A protein surface that mixes charged side chains with exposed hydrophobic ones poses a double problem: a binder must cover the nonpolar atoms without stranding a charge away from water or a partner. Such is the site considered here, on NAD(P)H-quinone oxidoreductase subunit J from Prochlorococcus marinus, and the binder is a nanobody. All complexes are computed models, and all binding outcomes are predicted from them rather than measured.

Target sequence: MNEETQTSELTNTDQGPQIEPGPISKWLNQKGLIHKLLEPDEIGIENLGVDPQQLFKIVSELKMNGFNYLQCQGGYDEGPGLSLVCFYHLMEMKDFNEGDKPREVRLKVFLDRNGSLRVPSLYKLFRGCDWQERETYDMFGINFDGHPHPKRLLMPEDWRGWPLRKDYIQPDFYEMQDAY

Starting nanobody: EVQLVESGGGLVQPGGSLRLSCAASGRTFSDDDMAWYRQAPGKGRELVAGILRTGYLVYADSVKGRFTISRDNAKNTLYLQMNSLRPEDTAVYYCVAQVEDDDDDDDYGAYTYDYWGQGTLVTVSS

In silico complex, binder last:
Amino acid sequence: MNEETQTSELTNTDQGPQIEPGPISKWLNQKGLIHKLLEPDEIGIENLGVDPQQLFKIVSELKMNGFNYLQCQGGYDEGPGLSLVCFYHLMEMKDFNEGDKPREVRLKVFLDRNGSLRVPSLYKLFRGCDWQERETYDMFGINFDGHPHPKRLLMPEDWRGWPLRKDYIQPDFYEMQDAY
Amino acid sequence: EVQLVESGGGLVQPGGSLRLSCAASGRTFSDDDMAWYRQAPGKGRELVAGILRTGYLVYADSVKGRFTISRDNAKNTLYLQMNSLRPEDTAVYYCVAQVEDDDDDDDYGAYTYDYWGQGTLVTVSS
């Protein structure tokens, strides 16, 4: 049995994670839509990193090509000194014949907590994300450009800080209770 | 009540041009995504071109550079200008409006509801 000679031009700067592009990444590449490969989740769903400037364009293309269901939008904090992340789970919702499989993908936008915390709102593409974007702003301080109601949702409007950040220090709770 | 009516199809020689129109009624579609789909004999429906309510344009690779989608919101009409037509463009062309389903819960409007026209036949043959 012959083993193919493995010839690779290894450079230490080119050695990234060993992540194979999935079907959706390949499709985006054919369209010239810039993204990064991220590690798939445990059930194999593609995760793709997207710059804020590319988000609206990529979601627009996905929507017109069958991804008509934004199942979830949210945020999380990778930890102090690390990124805030805005994520989106997109799915195909249609009747499928036997043998067809609905496609799904998760997009993530990594934001420098010390930089501009702005992403385009997806409200004009998926009106149902109105409250999810407001919640993400309210909890993390990520701004959604073009959102029709860019205000706090769960916290009072004059609340200081972003409660789900890992470096959050809760304001004096005694004063909040006295305002009751 | 909601109707999409395509027109402008016909027989054309390769290299020719046609302009399809889709007159919409029963609803103003200025805030909806709209698209042209086509179905060749014996094949499934495929996206040809789309225009999102934001004005963003999407084209199938096979038609990019030859077809132009546009709409006139004042006339509630969608257009497809088809140039440099090829025999493989032969199909029934459908106008589609994609509307978010407002029957769903009020905090998550997940589904896009499609309205389809009856189609207009384009035949490209020498």
């Amino acid at each position: 049995m012959n083993e193919e000679t493995q010839t690779s031009e290894l450079t230490n700067t080119d050695q990234g994670p060993q992540i194979e592009p999935g079907p959706i990444s390949k499709w985006l590449n054919q369209k010239g839509l810039i993204h990064k490969l991220l590690e798939p989740d445990e059930i194999g769903i593609e995760n793709l990193g997207v710059d804020p400037q590319q988000l609206f364009k990529i979601v627009s293309e996905l929507k017109m090509n069958g991804f008509n269901y934004l199942q979830c939008q949210g945020g999380y904090d990778e930890g102090p000194g690390l990124s805030l992340v805005c994520f989106y789970h997109l799915m195909e919702m249609k009747d499928f014949n036997e043998g067809d499989k609905p496609r799904e993908v998760r997009l993530k936008v990594f934001l420098d907590r010390n930089g501009s915390l702005r992403v385009p709102s997806l409200y004009k593409l998926f009106r149902g994300c109105d409250w999810q974007e407001r919640e993400t702003y309210d909890m993390f301080g990520i701004n959604f450009d073009g959102h029709p109601h860019p205000k706090r949702l769960l916290m009072p409007e004059d609340w200081r800080g972003w409660p789900l950040r890992k470096d959050y220090i809760q304001p004096d709770f005694y004063e909040m209770q006295d305002a009751y | 009540e909601v109707q999409l009516v395509e027109s402008g199809g016909g027989l054309v020689q390769p290299g020719g041009s046609l302009r399809l129109s889709c007159a919409a009624s029963g609803r103003t579609f200025s805030d909806d995504d709209m698209a042209w789909y086509r179905q060749a004999p014996g094949k499934g429906r495929e996206l040809v071109a789309g225009i999102l309510r934001t004005g963003y344009l999407v084209y199938a690779d096979s038609v990019k550079g030859r077809f132009t989608i546009s709409r006139d919101n004042a006339k509630n009409t969608l257009y497809l200008q088809m140039n440099s037509l090829r025999p493989e463009d032969t199909a029934v062309y459908y106008c589609v409006a994609q509307v978010e389903d407002d029957d769903d819960d009020d905090d998550y409007g997940a589904y896009t509801y499609d309205y389809w026209g009856q189609g207009t036949l384009v035949t490209v043959s020498s």

Numbering is sequential along each chain and follows no antibody scheme. Initially, the binder's CDR2 residues Leu52, Tyr56 and Val58 lie along the target helix bearing Ser60 and Met64, while binder Asp33 forms a salt bridge with target Lys63.

The first candidate changes Thr54 to Ser in CDR2, and predicted affinity rises. Threonine touches target Phe56 and Lys124; serine, a methyl group smaller, keeps only Phe56. Target Arg127 gains packing from binder Arg53 and a salt bridge with binder Glu100, suggesting that the loops settle more favorably. This becomes the current lead.

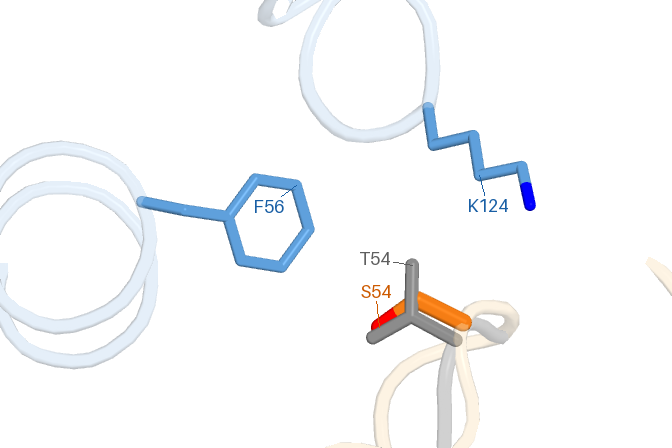
Thr54 to Ser beside target Phe56 and Lys124, with the old side chain gray, the new one orange and target residues blue. Dashes in these pictures mark polar contacts in a single prediction; the text goes by what most predictions agree on, which may be fewer bonds.

Mutating Arg53 to Phe in CDR2 leaves predicted affinity about level. Arginine hydrogen-bonds to the backbone of target Tyr123 and Lys124 but sits near the like charges of Lys63 and Arg127. Phenylalanine trades those bonds and that repulsion for packing along target Lys124 through Arg127. The pose shifts and binder Asp31 loses its salt bridge to Arg127, so gains and losses may cancel. The lead is unchanged.

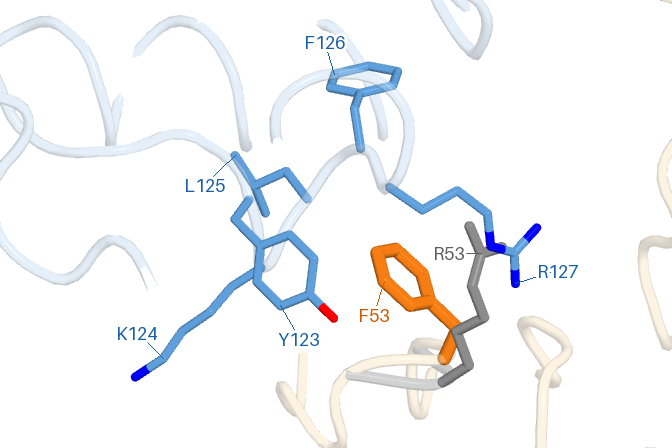
Arg53 to Phe near target Tyr123 through Arg127, with the old binder superposed on the new pose.

With Ala35 to Val in CDR1 and Leu52 to Tyr in CDR2, predicted affinity falls. In the lead, alanine grazes target Met64 and leucine rests on Ser60 and Met64. The candidate yields no reliable pose and is dropped. Two enlarged side chains may crowd Met64, but neither can be blamed individually.

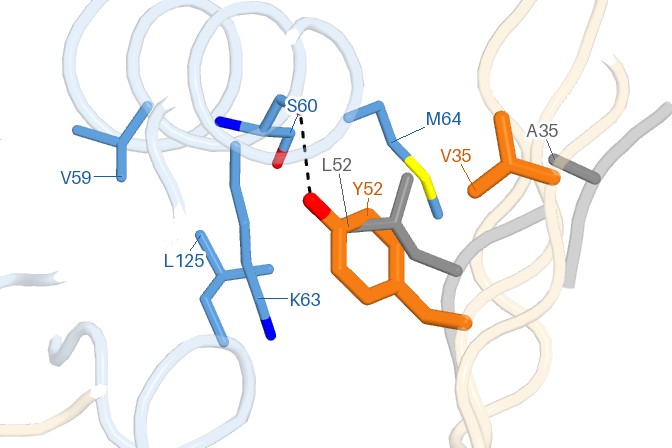
Leu52 to Tyr and Ala35 to Val, with target Ser60, Lys63, Met64 and Leu125.

Predicted affinity also falls when CDR2 Val58 is changed to Leu. Valine lies against target Glu61 and Met64, whereas the leucine variant cannot be placed with confidence. The shorter, β-branched valine may fit the helix better, and it stays.

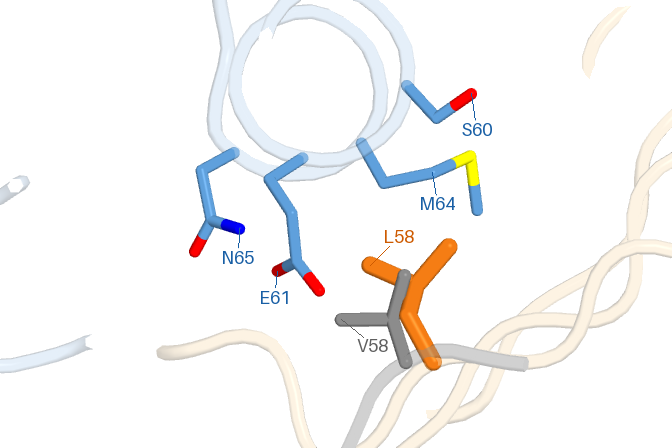
Val58 to Leu beside target Ser60, Glu61, Met64 and Asn65.

Changing Arg53 to Trp makes predicted affinity fall sharply. The mutation removes the side chain that bonds to the backbone of target Tyr123 and Lys124, and no dependable pose emerges. Since phenylalanine is tolerated in this same lead, the indole's greater bulk is a plausible cause.

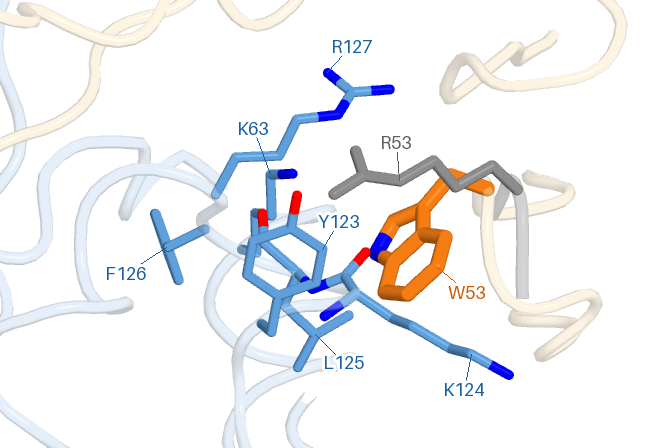
Arg53 to Trp near target Lys63 and Tyr123 through Arg127, with the variant superposed on the earlier pose.

For Tyr111 to Asn in CDR3, predicted affinity rises. Tyrosine leans on target Tyr69, while the smaller, polar asparagine has no persistent partner on the target, so the contacts do not explain the gain. Asn111 joins Ser54 in the current lead.

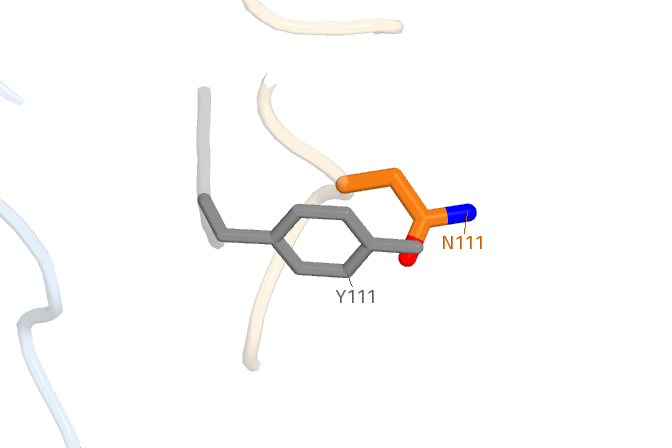
Tyr111 to Asn, with the old binder superposed on the new pose and no target residue close enough to draw.

Arg53 to Phe returns on this new lead, and predicted affinity falls. The ring spreads across target Tyr123 through Arg127, replacing arginine's hydrogen bonds to the backbone. As the pose shifts, binder Asp31 again loses its salt bridge, and binder Asp33 and Leu52 leave target Met64 and Ser60, respectively. The new packing apparently fails to repay these losses, and Arg53 is retained.

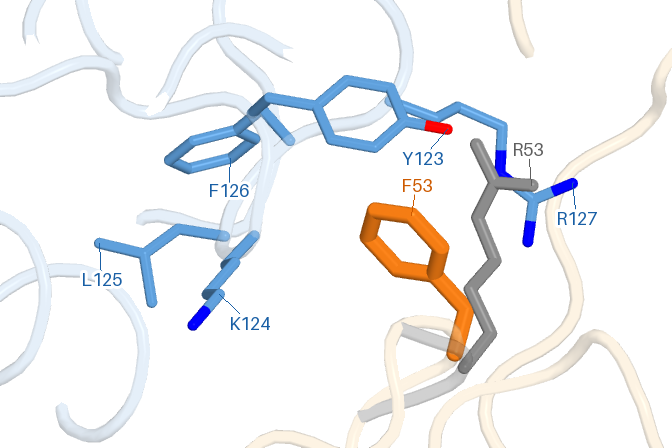
Arg53 to Phe against target Tyr123 through Arg127, with the old binder overlaid on the new pose.

The CDR3 mutation Thr112 to Phe produces essentially no change in predicted affinity. Threonine only brushes target Asn68, whereas phenylalanine reaches Asn68, Tyr69 and Met93. Binder Glu100, however, loses its contacts with target Phe126 and Arg127, which may offset the added burial. The mutation is not adopted.

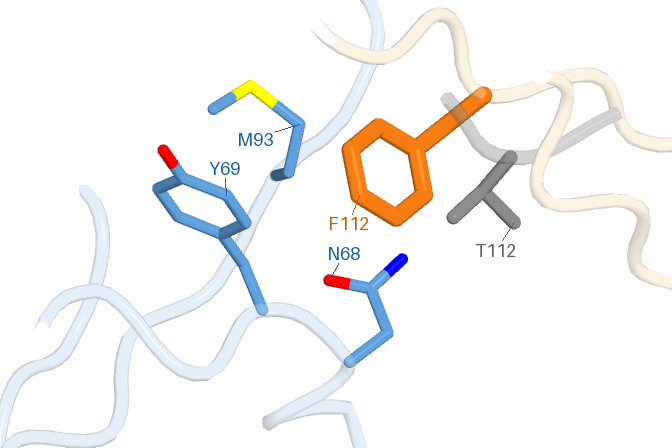
Thr112 to Phe with target Asn68, Tyr69 and Met93.

Combining Ser54 to Thr with Tyr56 to Phe in CDR2 brings a large fall in predicted affinity. In the lead, serine touches target Phe56, and tyrosine lies over target Lys57, Ser60 and Glu61, hydrogen-bonding to the glutamate. The candidate has no trustworthy pose. Losing the tyrosine hydroxyl may matter, but its effect cannot be separated from the reversal of a favorable mutation.

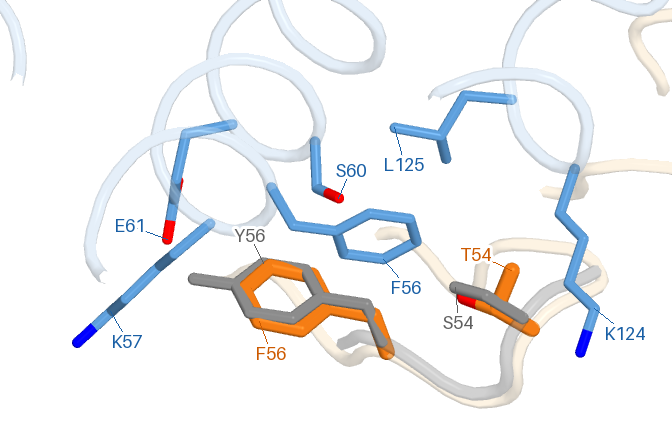
Tyr56 to Phe and Ser54 to Thr, with target Phe56, Lys57, Ser60, Glu61 and Lys124.

When Leu52 to Tyr accompanies Arg53 to Phe, predicted affinity rises. Tyrosine preserves leucine's packing against target Ser60 and Met64, hydrogen-bonds to their backbone and extends to Lys63 and Leu125. Phenylalanine gives up arginine's hydrogen bonds but covers target Lys124, Leu125 and Arg127 without charge repulsion. Binder Tyr37 and Ser54 gain bonds to the backbone of target Met64 and Lys124, respectively, although the Asp31 salt bridge is lost.

Phe53 alone is unfavorable in the same lead, so Tyr52 makes the difference here. Its earlier poor showing alongside Val35 and Arg53 suggests that the benefit depends on its neighbors. Both mutations enter the current lead.

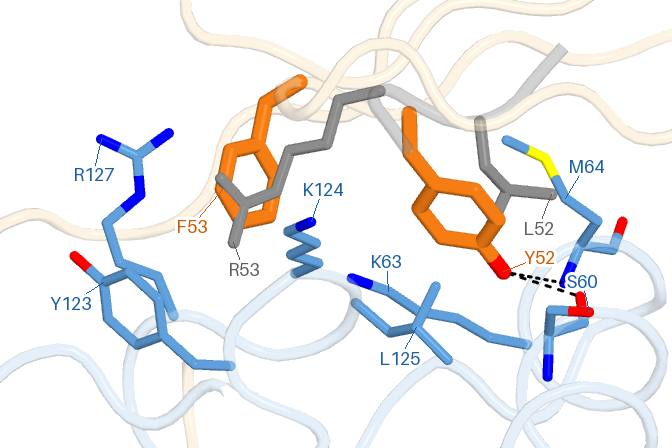
Leu52 to Tyr and Arg53 to Phe, with target Ser60, Lys63, Met64, Lys124, Leu125 and Arg127.

Predicted affinity falls on changing binder Tyr56 to Thr. The tyrosine now rests on target Phe56 and Ser60; threonine keeps Phe56 but exchanges Ser60 for Leu125, and binder Glu100 loses a salt bridge to target Lys63. The smaller side chain probably covers the helix less well, and tyrosine stays.

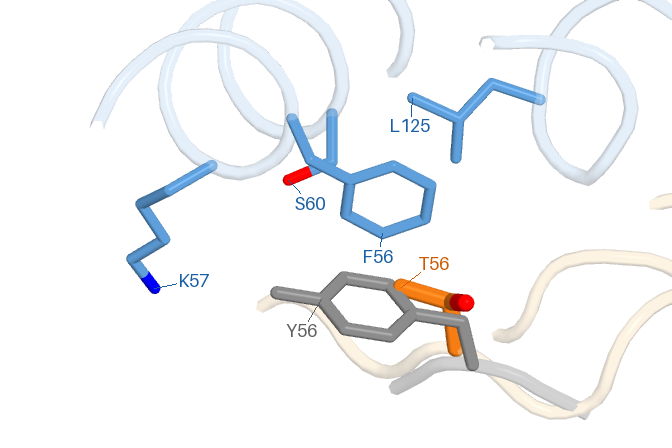
Tyr56 to Thr beside target Phe56, Lys57, Ser60 and Leu125.

Thr112 to Phe is tested on the lead carrying Tyr52 and Phe53, and predicted affinity rises. As before, a glancing contact with target Asn68 becomes packing against Asn68, Tyr69 and Met93, a patch suited to an aromatic ring. The losses differ: binder Val58 leaves target Met64, and binder Glu100 loses its bridge to Lys63. These may cost less than the earlier losses at target Phe126 and Arg127. Phe112 is carried forward.

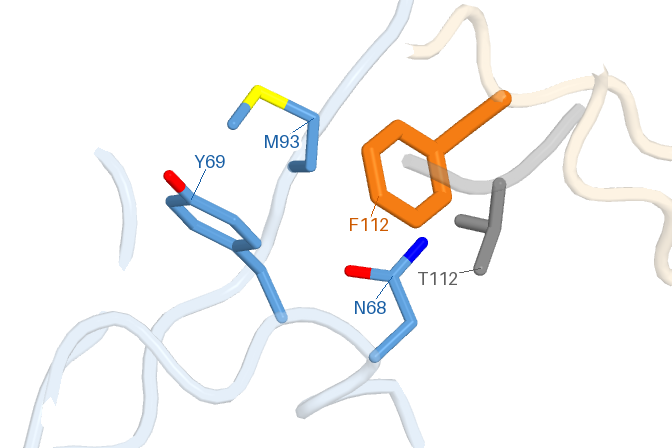
Thr112 to Phe beside target Asn68, Tyr69 and Met93.

After Asp102 to Tyr in CDR3, predicted affinity holds roughly steady. Neither side chain engages the target consistently, which may be why exchanging a charge for a ring matters little. The lead keeps Asp102.

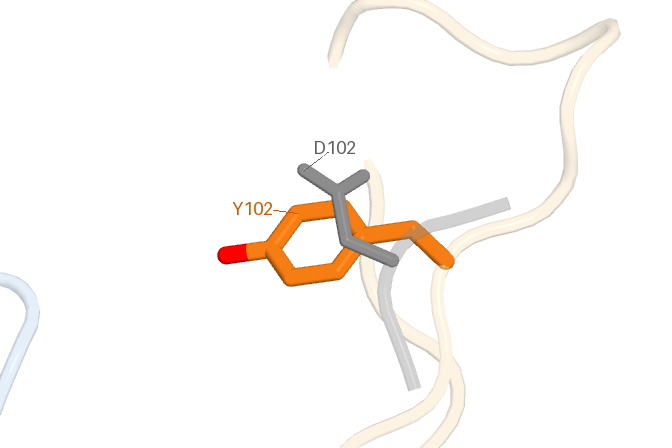
Asp102 to Tyr, with no target residue near enough to draw.

A candidate pairs Tyr52 to Ala with Phe53 to Arg, and predicted affinity falls steeply. Of tyrosine's contacts, alanine retains only packing against target Met64. Arginine recovers its bonds to the backbone of target Tyr123 and Lys124, but again approaches the positive Arg127. The pose shifts, and binder Tyr37 and Ser54 lose their hydrogen bonds. The aromatic pair, which stays, appears to support the surrounding interface.

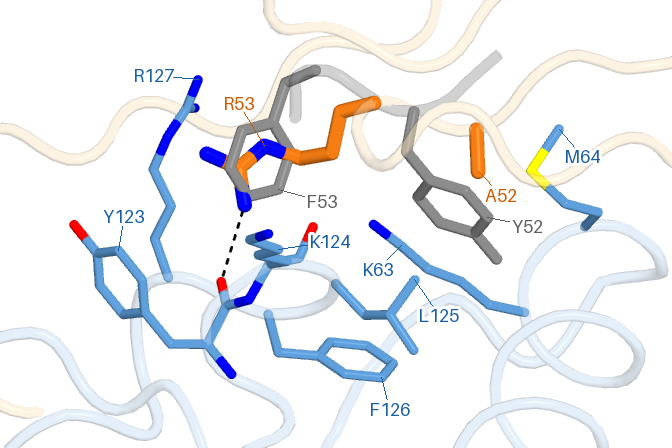
Phe53 to Arg and Tyr52 to Ala, with target Lys63, Met64 and Tyr123 through Arg127.

With Asp32 to Ser in CDR1 and Phe53 to Pro in CDR2, predicted affinity falls. Position 32 has no lasting target contact in either form, while proline abandons phenylalanine's packing against target Lys124, Leu125 and Arg127. The binder shifts, again breaking the Tyr37 and Ser54 hydrogen bonds. Lost packing or proline's constrained backbone could be responsible, though a contribution from Ser32 cannot be excluded. Neither is kept.

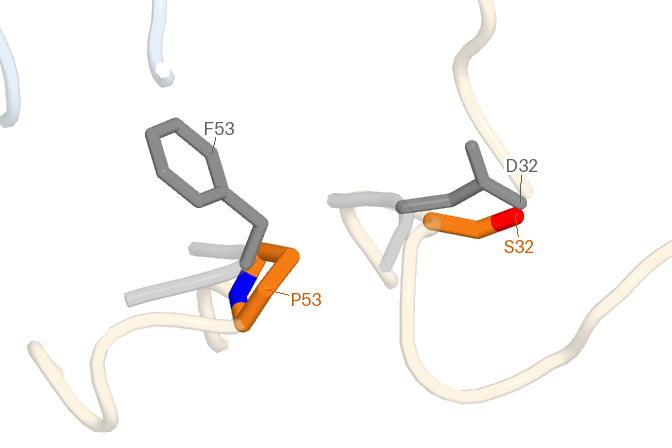
Phe53 to Pro and Asp32 to Ser, with the old binder superposed on the new pose and no target residue within drawing range.

Mutating Gln98 to Met and Tyr113 to Thr, both in CDR3, makes predicted affinity rise. Glutamine scarcely reaches target Met64, whereas the flexible, nonpolar methionine settles against it. Position 113 has no stable target contact before or after. Better burial of Met64 is a reasonable explanation, but the mutations are not tested separately. Both are retained.

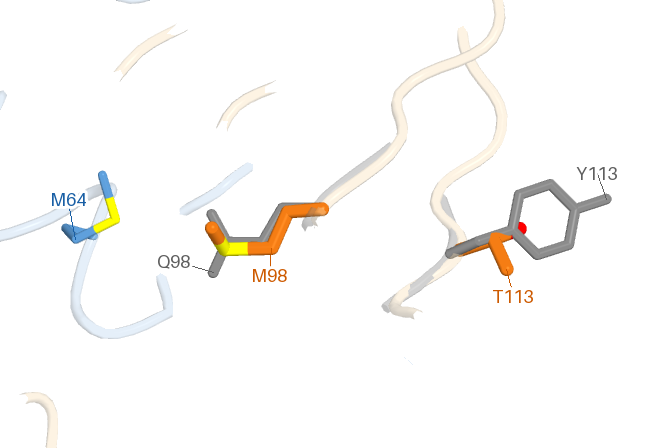
Gln98 to Met and Tyr113 to Thr, with target Met64.

This candidate is the best overall, with predicted affinity far above that of the start and a confidently modeled interface. It carries Leu52 to Tyr, Arg53 to Phe, Thr54 to Ser, Gln98 to Met, Tyr111 to Asn, Thr112 to Phe and Tyr113 to Thr.

Final nanobody: EVQLVESGGGLVQPGGSLRLSCAASGRTFSDDDMAWYRQAPGKGRELVAGIYFSGYLVYADSVKGRFTISRDNAKNTLYLQMNSLRPEDTAVYYCVAMVEDDDDDDDYGANFTDYWGQGTLVTVSS

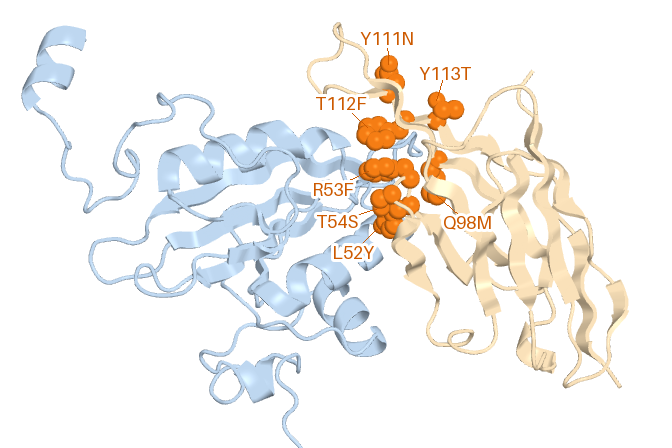
The whole final complex, with the target pale blue, the binder pale orange and side chains that differ from the start as orange spheres.

The predictions favor a binder whose CDR2 spans the target helix around Met64 and the loop from Lys124 to Arg127, combining aromatic packing with hydrogen bonds to the target backbone. On the binder, this means Tyr52 and Phe53 together, a small hydroxyl side chain at 54, tyrosine at 56 and compact valine at 58. Nonpolar Leu47 and Met98 cover target Met64 while binder Tyr37 bonds to its backbone. Binder Asp31 and Asp33 pair with target Arg127 and Lys63. Once the aromatic pair is present, phenylalanine at 112 is favored against target Asn68, Tyr69 and Met93; asparagine is preferred to tyrosine at 111 for reasons the contacts leave open.

The predictions disfavor tryptophan at binder position 53, threonine at 56 and leucine at 58, as well as the tested combinations containing Val35, Ala52, Pro53 or Phe56. Phe53 brings no predicted gain without Tyr52, so added rings are favored only where the neighboring residues let them pack without costing more elsewhere.